# An antibody Fv against a type 1 fimbrial protein

The site on this type 1 fimbrial protein from Enterobacterales poses a mixed chemical problem. Much of it is glycine-rich loop, which offers backbone but few side chains to grip. Acidic and basic residues lie among scattered nonpolar groups, so a binder has to match shape, charge and hydrogen bonding at once.

Target sequence: MQLNKTLLAAMVSLGMVSAAQASSGKIDFEGEVVDSACSVEAGDLLQSINFGALSQSSLNGGGMSAPEDINIILKNCDTTTLKNATITFGGATGHGDTFGVSGVDNVGVLLQHGGTTIKPGESVDRALIPGDNTLSFQAMAMGDADGTLKPVGTGKFSGTADFKIDYN

Starting Fv: VH: EVQLQQSGAELVRPGASVKLSCTASGFTITGQFMHWVKQRPEQGLEWIGRIYPSNGYTRYAPKFQDKATITADTSSNTAYLQLSSLTSEDTAVYYCTRMGLKDPYSEFYWGQGTTLTVSS VL: DIQMTQTTSSLSASLGDRVTISCRASQDIRRYLNWYQQKPDGTVKLLIYYASNLESGVPSRFSGSGSGTDYSLTISNLEQEDIATYFCQQQYGDYVTFGGGTKLEIK

Co-folded model of the target and the binder:
């Protein structure tokens, strides 16, 4: 019975085929040239903050996470005519002064600059120096303080804040 | 100029209650936390708790949970510390403070302190 | 809760000396640590915030360092006005806590 010789050869050939003979990929180049006093560090235009795993009990009743840092670097600032930056934050409104998130009930993100809260839609003004200017902010996950009737849910949450920088 | 002006010294009897005040000028107390700190004679600083005046939320250190009540009046720009069921252990200087965070525009201010004496 | 320990409760030094005051946290506080000076009259003043940032108006002879659980305050070229008690304080946890303080005296 000679049916197995061809079958064995096919199985051995399939086992010996290398799939890694060649690899190819793409590198995309994107950017924007703007007429403004400063440029923004490219990595700072799209940032991601991960609060990790937060216990429900630590947030219930208006508890807060530890702070997570947000830095926006204004690079190569030319202060000859424009001497100030105004940074405006937008996003969904959460409970109280927080930015809203989805996926978990009764939690929001409190955004602060120097210990002062920035609400959704609010702005921060800063005088610029020539060269690089770093704008620092802190974000904390915060449970709804409105009583025992609003316990923080469980699960994954996410939210987005956007910012706009105007020079003057 | 920024100031935290605290109310004057208090002399009270055991078992009474007292309400201490802290009025801010040069900034509004809304939009940040106001804190209270206790210091007994020749002892360290103890954090009592904080208030977020915009919504009235408070957080207390466990040992002060049943002793202290922190409130705020945004219209008078004033934070308050009420202490109940006073004992000699409550004899201390009490500070109000605004605490900043990380960054060069952090703003930290301390009141001058209020001396509370509880004597029988 | 995060406990802050200053093992040295008092320290004597001479004018012009360099002194270092240590502070240890019971867990990583990611540099959210401040240093305060309390003068004998009871006034409290921030010296250092976020472990190493010098507060405006504070002399440059003060410096802070550290990360994780171990932090220190250094005073170079000690002056008479530096007679005070020095406290560390953390802002990483939900509860704020202070170290026990280190009283500095000039001999």
């Amino acid at each position: 019975m000679q049916l197995n010789k061809t079958l064995l050869a096919a199985m051995v050939s399939l086992g010996m085929v290398s799939a890694a003979q060649a690899s190819s990929g793409k590198i995309d180049f994107e950017g924007e040239v703007v007429d403004s006093a400063c440029s923004v560090e490219a990595g700072d235009l799209l940032q991601s903050i991960n609060f990790g795993a937060l216990s429900q009990s630590s947030l219930n009743g208006g508890g807060m996470s530890a702070p997570e840092d947000i830095n926006i670097i204004l690079k190569n600032c030319d202060t000859t005519t424009l001497k100030n930056a105004t940074i405006t934050f937008g996003g969904a409104t959460g409970h109280g002064d927080t930015f809203g998130v989805s996926g978990v009930d009764n939690v929001g993100v409190l955004l602060q600059h120097g210990g002062t809260t920035i609400k959704p839609g609010e702005s921060v003004d800063r005088a610029l120096i020539p060269g690089d200017n770093t704008l620092s902010f802190q974000a904390m996950a915060m449970g709804d303080a409105d009583g025992t009737l609003k316990p923080v849910g469980t699960g994954k949450f996410s939210g987005t804040a956007d910012f706009k920088i105007d020079y003057n | 100029e920024v100031q935290l002006q605290q109310s004057g010294a208090e002399l009270v009897r055991p078992g009474a209650s007292v309400k201490l005040s802290c009025t801010a000028s040069g900034f509004t107390i809304t939009g940040q936390f106001m804190h209270w700190v206790k210091q007994r004679p020749e002892q360290g600083l103890e954090w009592i708790g904080r208030i977020y005046p915009s919504n009235g939320y408070t957080r207390y250190a466990p040992k002060f949970q049943d002793k202290a009540t922190i409130t705020a009046d945004t219209s008078s720009n004033t934070a308050y510390l009420q202490l109940s069921s006073l004992t000699s252990e409550d004899t201390a200087v009490y500070y109000c403070t605004r605490m900043g965070l990380k960054d060069p525009y952090s703003e930290f201010y301390w009141g001058q302190g209020t001396t509370l004496t509880v004597s029988s | 809760d995060i406990q802050m320990t200053q093992t040295t409760s008092s320290l004597s030094a001479s004018l012009g000396d360099r002194v270092t005051i240590s502070c240890r946290a019971s867990q990583d506080i990611r540099r959210y640590l401040n240093w305060y000076q309390q003068k004998p009259d009871g006034t409290v003043k921030l010296l250092i915030y976020y472990a190493s940032n010098l507060e405006s108006g504070v002399p440059s002879r003060f410096s802070g360092s550290g990360s994780g659980t171990d932090y220190s305050l250094t005073i170079s070229n000690l002056e008479q006005e530096d007679i005070a008690t020095y406290f560390c304080q953390q802002q990483y946890g939900d509860y704020v806590t202070f170290g026990g303080g280190t009283k500095l005296e000039i001999k």

Nothing here is measured in a lab: the structures are predicted, and each effect is judged by the model's score for the interface. Binder residues carry H: for the heavy chain or L: for the light chain, and unprefixed residues belong to the target. Numbering is sequential along each chain. Each mutant is built on the current lead, the best design so far, and compared with it.

## 1. H:K102E

H:Lys102, in CDR-H3, lies against Asp69 and forms a salt bridge with it. This substitution reverses its charge.

The mutant is a far poorer predicted binder, and the starting design remains the lead. The model cannot place it on the target with confidence. Glutamate would remove the salt bridge and bring one carboxylate near another, which probably accounts for the loss.

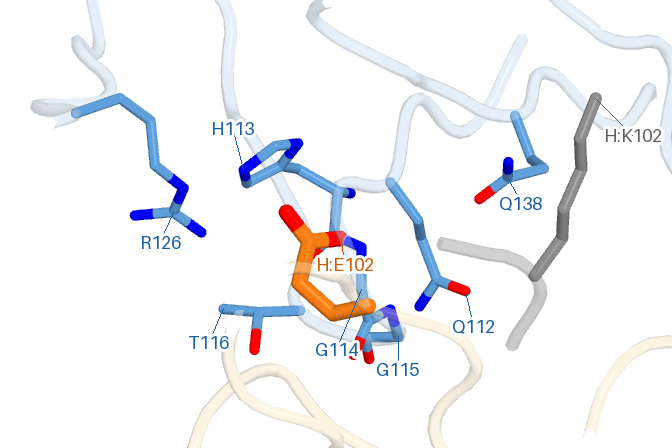
H:K102E is overlaid on the lead's pose near Gln112, Gly114 and Gln138, with the old side chain gray, the new one orange and target residues blue. In every panel, a dashed line is a polar contact in that particular model; the discussion ignores those that don't recur across predictions.

## 2. H:E107D

H:Glu107, also in CDR-H3, only grazes Gly114. Aspartate keeps the charge on a side chain one carbon shorter.

The substitution is predicted to be harmless but brings no gain, so it is not kept. H:Asp107 grazes Gly114 just as lightly. Nearby, H:Lys102 gains a backbone hydrogen bond to Gln138 and H:Asp103 a hydrogen bond to His113, without apparent benefit. The position seems too peripheral for length to matter.

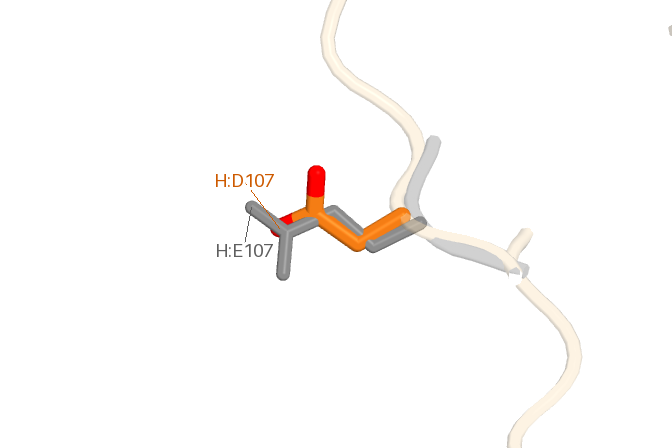
H:E107D is shown with no target residue close enough to be drawn.

## 3. H:F33W

In CDR-H1, H:Phe33 makes nonpolar contact with Met64 and Leu110. Tryptophan replaces its single ring with a larger fused pair.

This mutant scores far below the current lead and is dropped. No reliable complex emerges, so the reason has to be inferred: the space beside Met64 and Leu110 may be too tight for an indole.

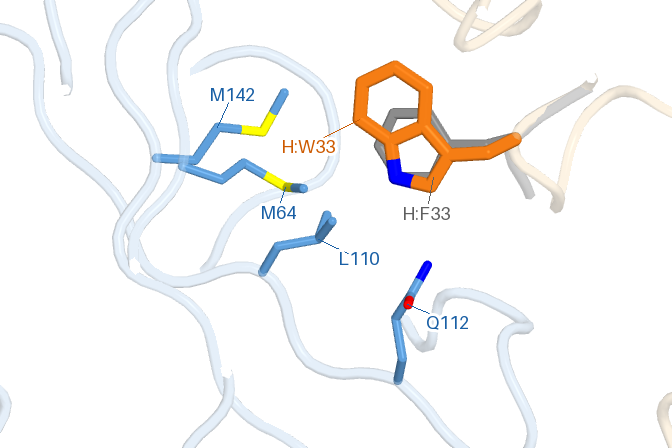
H:F33W is overlaid on the lead's pose among Met64, Leu110, Gln112 and Met142.

## 4. H:E107S

Here H:Glu107, with its glancing contact to Gly114, becomes a small, neutral serine.

The mutant scores level with the current lead, which stays in place. H:Ser107 has no consistent contact with the target, and the backbone hydrogen bond from H:Lys102 to Gln138 appears again. Together with the aspartate result, this suggests that neither length nor negative charge is needed here.

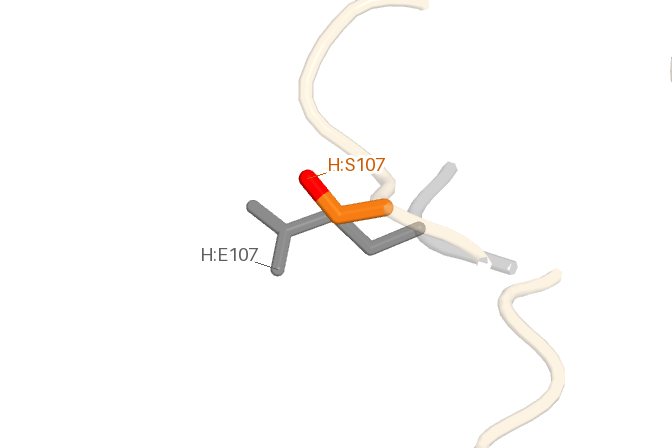
H:E107S is shown without target residues, as none lies close enough.

## 5. H:Y105R, L:R30S and L:Y32R

H:Tyr105 in CDR-H3 rests against His113 and Arg126. In CDR-L1, L:Arg30 forms a salt bridge with Glu68, while L:Tyr32 covers Pro67 and hydrogen-bonds to Asp69. Both tyrosines become arginine, and the arginine becomes serine.

By the score, the combination is far inferior, and none of it is carried forward. The model finds no convincing binding mode. Each substitution has a plausible cost: a positive charge beside Arg126, a lost salt bridge to Glu68, and a lost ring over Pro67. This mutant cannot tell them apart.

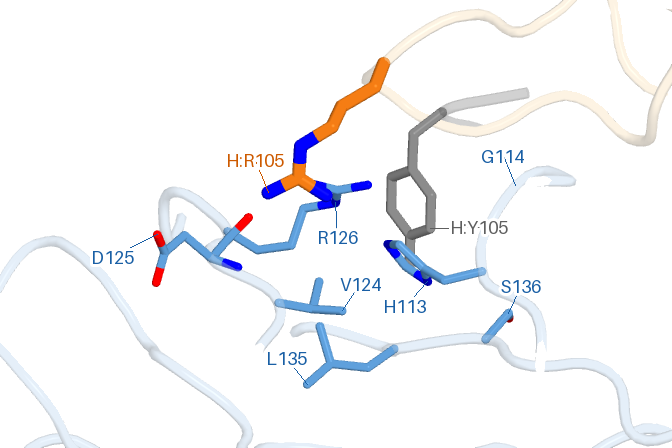
H:Y105R is overlaid on the lead's pose near His113, Arg126 and Ser136.

## 6. L:Y32I

L:Tyr32 alone now changes, to a branched aliphatic residue. The tyrosine contacts Pro67 and hydrogen-bonds to Asp69.

The substitution is predicted to be very harmful, and the lead keeps its tyrosine. The mutant's placement on the target is uncertain. Isoleucine is nonpolar but has neither a flat face for the proline nor a hydroxyl for the aspartate, so hydrophobicity alone appears insufficient.

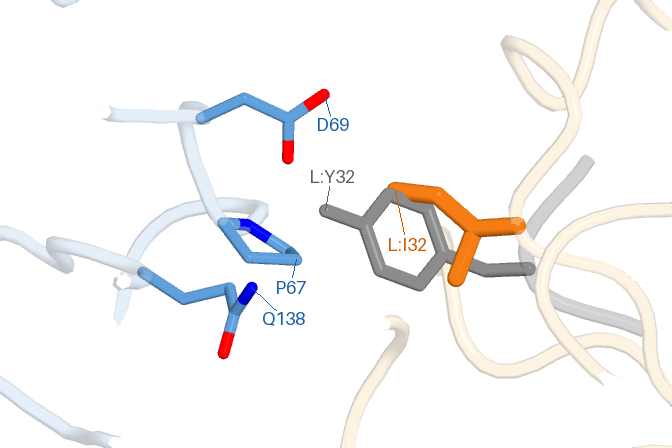
L:Y32I is shown with Pro67, Asp69 and Gln138.

## 7. H:D103L

H:Asp103 in CDR-H3 hydrogen-bonds to the backbone of Gly114 and touches Ser136. Leucine has a similar branched shape without the charge.

The mutant is neither a better nor a poorer predicted binder, and aspartate is retained. H:Leu103 gives up the hydrogen bond and lies against His113 and Gly114. The new packing may offset the lost polar contact, leaving this position open to either chemistry.

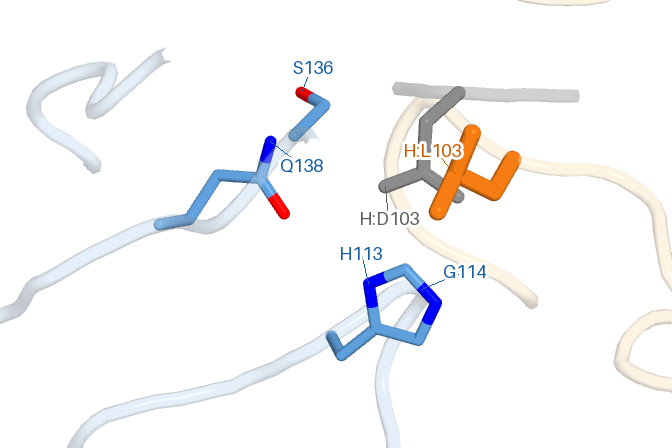
H:D103L is shown with His113, Gly114, Ser136 and Gln138.

## 8. L:Y32N

This substitution puts a small amide in place of L:Tyr32, the partner of Pro67 and Asp69.

The result is far inferior by the score, and the lead is unchanged. Again the model settles on no dependable complex. Asparagine can donate a hydrogen bond, but it is probably too short to reach Asp69 and offers Pro67 little surface. With isoleucine also failing, the position seems to need tyrosine's ring, its reach to the aspartate, or both.

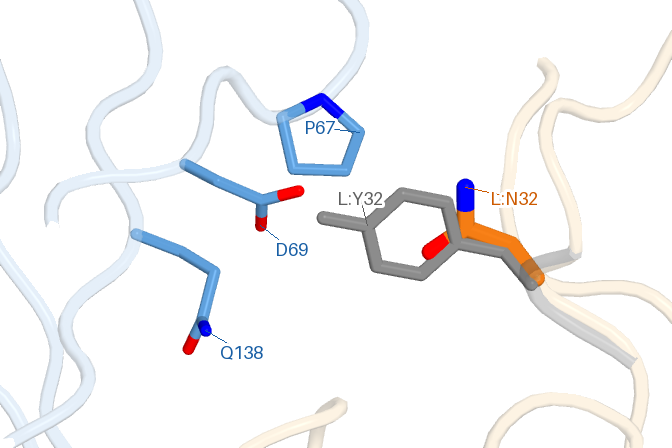
L:Y32N is overlaid on the lead's pose beside Pro67, Asp69 and Gln138.

## 9. H:Y57S

H:Tyr57 in CDR-H2 leans on Gly61, Gly62 and Ala145. Serine removes the ring while retaining a hydroxyl.

The mutant is a much better predicted binder and becomes the current lead. H:Ser57 still touches Gly62 and Ala145. Two neighbors gain hydrogen bonds to target backbone, H:Arg50 at Gly62 and H:Arg59 at Asn60. The ring may have been holding this glycine-rich loop away, so that a smaller residue lets the arginines reach its exposed carbonyls.

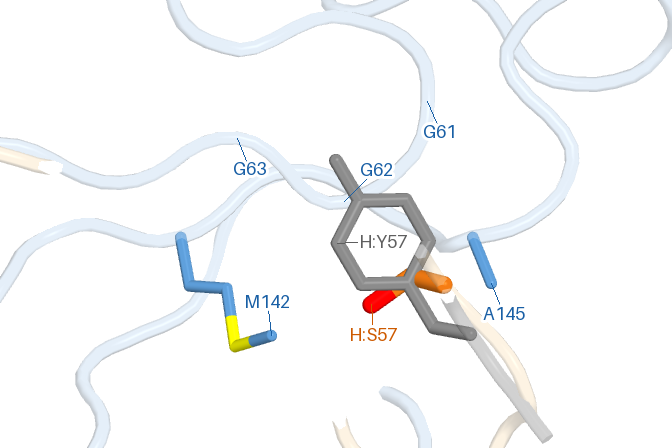
H:Y57S is shown with Gly61, Gly62, Gly63, Met142 and Ala145.

## 10. H:G100W

H:Gly100 in CDR-H3 makes only faint contact with Gly114 and Gly115. Tryptophan adds a large side chain where there is none.

This mutant scores above the current lead and takes its place, carrying H:Y57S with it. H:Trp100 lies against Gly114, Gly115 and Gln138, while H:Leu101 loses its contact with Gly115. The indole probably fills vacant space over the flat glycine backbone. Whether a glycine loop welcomes a ring thus seems to depend on the room available.

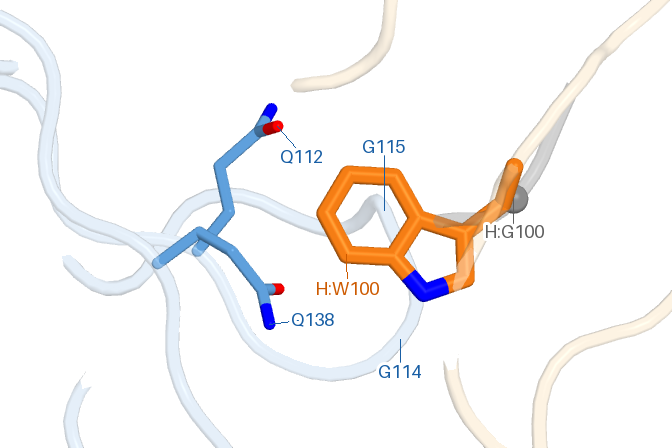
H:G100W is shown with Gln112, Gly114, Gly115 and Gln138.

## 11. H:R50P

In the current lead, H:Arg50 of CDR-H2 hydrogen-bonds to the backbone of Gly62. It is changed to proline.

The substitution is predicted to be severely harmful and is discarded. The model no longer docks the Fv with any certainty. Proline cannot donate that hydrogen bond, and it may also distort the strand leading into CDR-H2, so the loss need not reflect the contact alone.

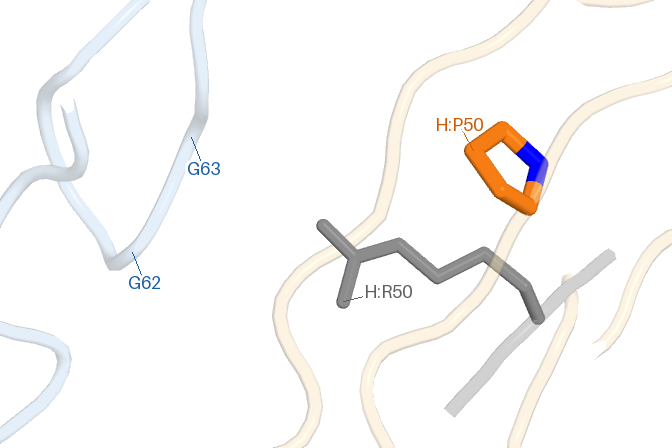
H:R50P is shown with Gly62 and Gly63.

## 12. H:F33Y

H:Phe33, which sits against Met64 and Leu110, gains a single hydroxyl.

The mutant scores far below the current lead, so phenylalanine stays. No trustworthy complex is predicted. Tyrosine and tryptophan both add bulk and a polar group, and their shared outcome suggests a snug, nonpolar space with little tolerance for such additions.

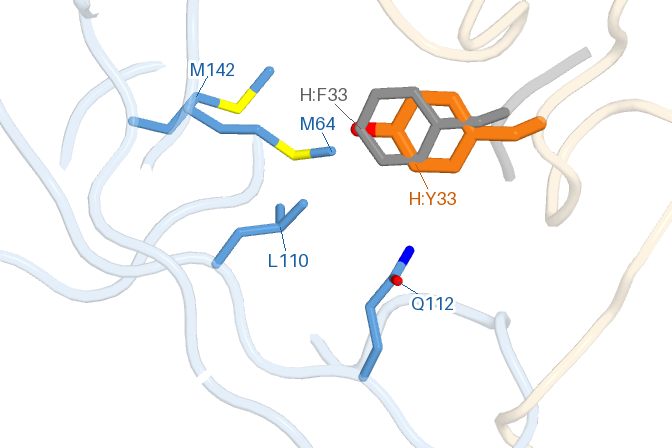
H:F33Y is overlaid on the lead's pose among Met64, Leu110, Gln112 and Met142.

## 13. L:D94N

L:Asp94 in CDR-L3 touches Met64 and hydrogen-bonds to its backbone. Asparagine keeps the shape and removes the charge.

This is a poorer predicted binder, and the lead retains aspartate. L:Asn94 bonds to the backbone of Ser58 instead, leaving Met64, and H:Ser57 loses contact with Gly62. A carboxylate is a strong acceptor for a backbone NH, and the amide may hold this loop less well.

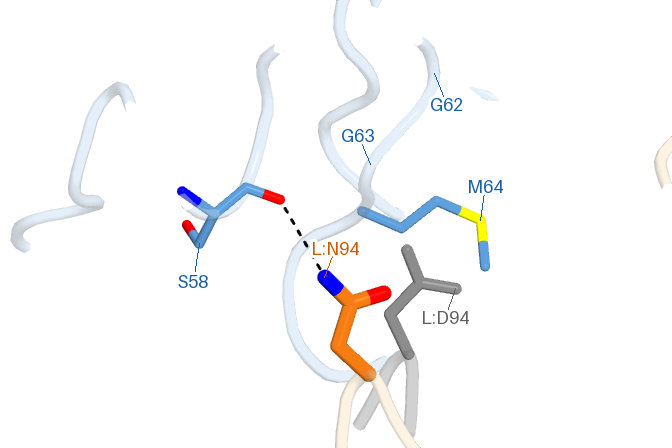
L:D94N is shown with Ser58, Gly62, Gly63 and Met64.

## 14. H:G31R, H:F33L and H:N55Q

In CDR-H1, H:Gly31 hydrogen-bonds to Thr117 through its backbone, and H:Phe33 contacts Met64 and Leu110. H:Asn55 in CDR-H2 touches Ala145. They become arginine, leucine and glutamine, respectively.

The triple mutant is superior by the score and becomes the current lead with all three substitutions. H:Arg31 keeps the backbone bonds, adds a hydrogen bond to the Thr117 backbone and forms a salt bridge with Glu122. It also lies against Thr117 and Lys119, despite the lysine's like charge. H:Leu33 retains Met64 but not Leu110, and H:Gln55 only brushes the His95 to Asp97 loop and Ala145.

Elsewhere, H:Tyr52 gains contact with Met64, H:Arg98 loses its hydrogen bond to Thr116, and H:Trp100 loses contact with Gly115. The new arginine offers the most visible explanation, but no substitution is tested alone, so the credit belongs to the set. Leucine's acceptance here fits a preference for compact, nonpolar residues at H:33.

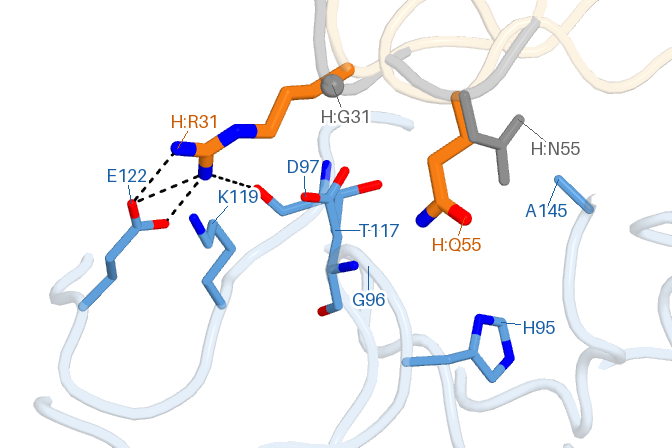
H:G31R and H:N55Q are shown with Asp97, Thr117, Lys119, Glu122 and Ala145.

## 15. H:R50Q, H:L101V and H:Y105W

H:Arg50 bonds to the Gly62 backbone, and H:Leu101 now only skims Gln112. H:Tyr105 rests against His113 and Arg126 and hydrogen-bonds to the backbone of Thr134. They become glutamine, valine and tryptophan, respectively.

Together the substitutions are predicted to be harmful, and the lead stands. Neither H:Gln50 nor H:Val101 holds a lasting target contact, and H:Trp105 keeps only Arg126. H:Arg59 trades its backbone partners Asn60 and Gly61 for Met64, and H:Gln32 loses packing against Thr116. H:Gln55 gains a bond to the Asp97 backbone and H:Trp100 regains Gly115, apparently without making up the difference. The lost backbone hydrogen bonds are a plausible cause, though the individual effects cannot be separated.

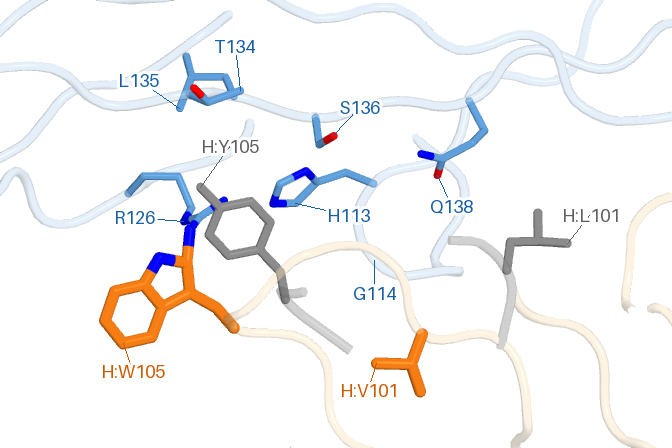
H:Y105W and H:L101V are shown with His113, Arg126, Thr134 and Gln138.

## What the predictions favor

The best design overall is mutant 14, which combines H:Y57S, H:G100W, H:G31R, H:F33L and H:N55Q. It is a far better predicted binder than the starting Fv, and its interface is modelled with confidence.

Final Fv: VH: EVQLQQSGAELVRPGASVKLSCTASGFTITRQLMHWVKQRPEQGLEWIGRIYPSQGSTRYAPKFQDKATITADTSSNTAYLQLSSLTSEDTAVYYCTRMWLKDPYSEFYWGQGTTLTVSS VL: DIQMTQTTSSLSASLGDRVTISCRASQDIRRYLNWYQQKPDGTVKLLIYYASNLESGVPSRFSGSGSGTDYSLTISNLEQEDIATYFCQQQYGDYVTFGGGTKLEIK

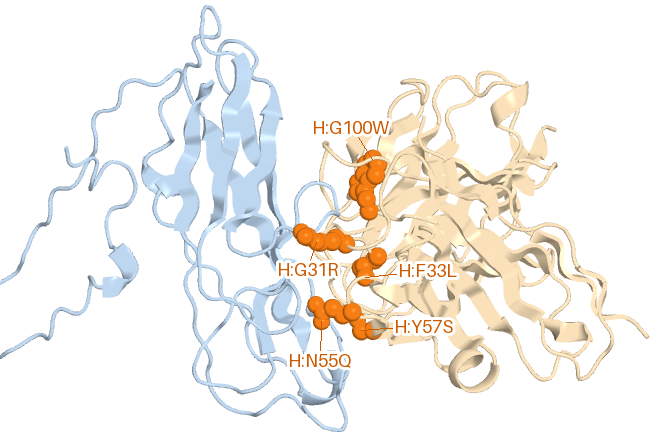
The final complex is shown with the target pale blue, the binder pale orange and the side chains that differ from the start as orange spheres.

Around Pro67, Glu68 and Asp69, the predictions favor a positive charge at H:102 and tyrosine at L:32. L:Arg30 pairs with Glu68, although it is never changed alone. Along the Ser58 to Met64 stretch, they favor a small residue at H:57, aspartate at L:94, and arginines at H:50 and H:59 that reach the backbone. The evidence for the arginines is less direct, especially for the untested H:Arg59.

Beside Met64, H:33 appears to need a nonpolar side chain no larger than phenylalanine. Near Gly114, tryptophan at H:100 is predicted to help, while H:103 and H:107 tolerate the alternatives tried. H:Arg31 reaches Glu122, H:Tyr52 bonds to Asp97 and Thr117, and H:Tyr105 spans His113 and Arg126, but their separate contributions are unknown.

The predictions argue against an acid at H:102, tyrosine or tryptophan at H:33, isoleucine or asparagine at L:32, proline at H:50, asparagine at L:94, and a return to tyrosine at H:57.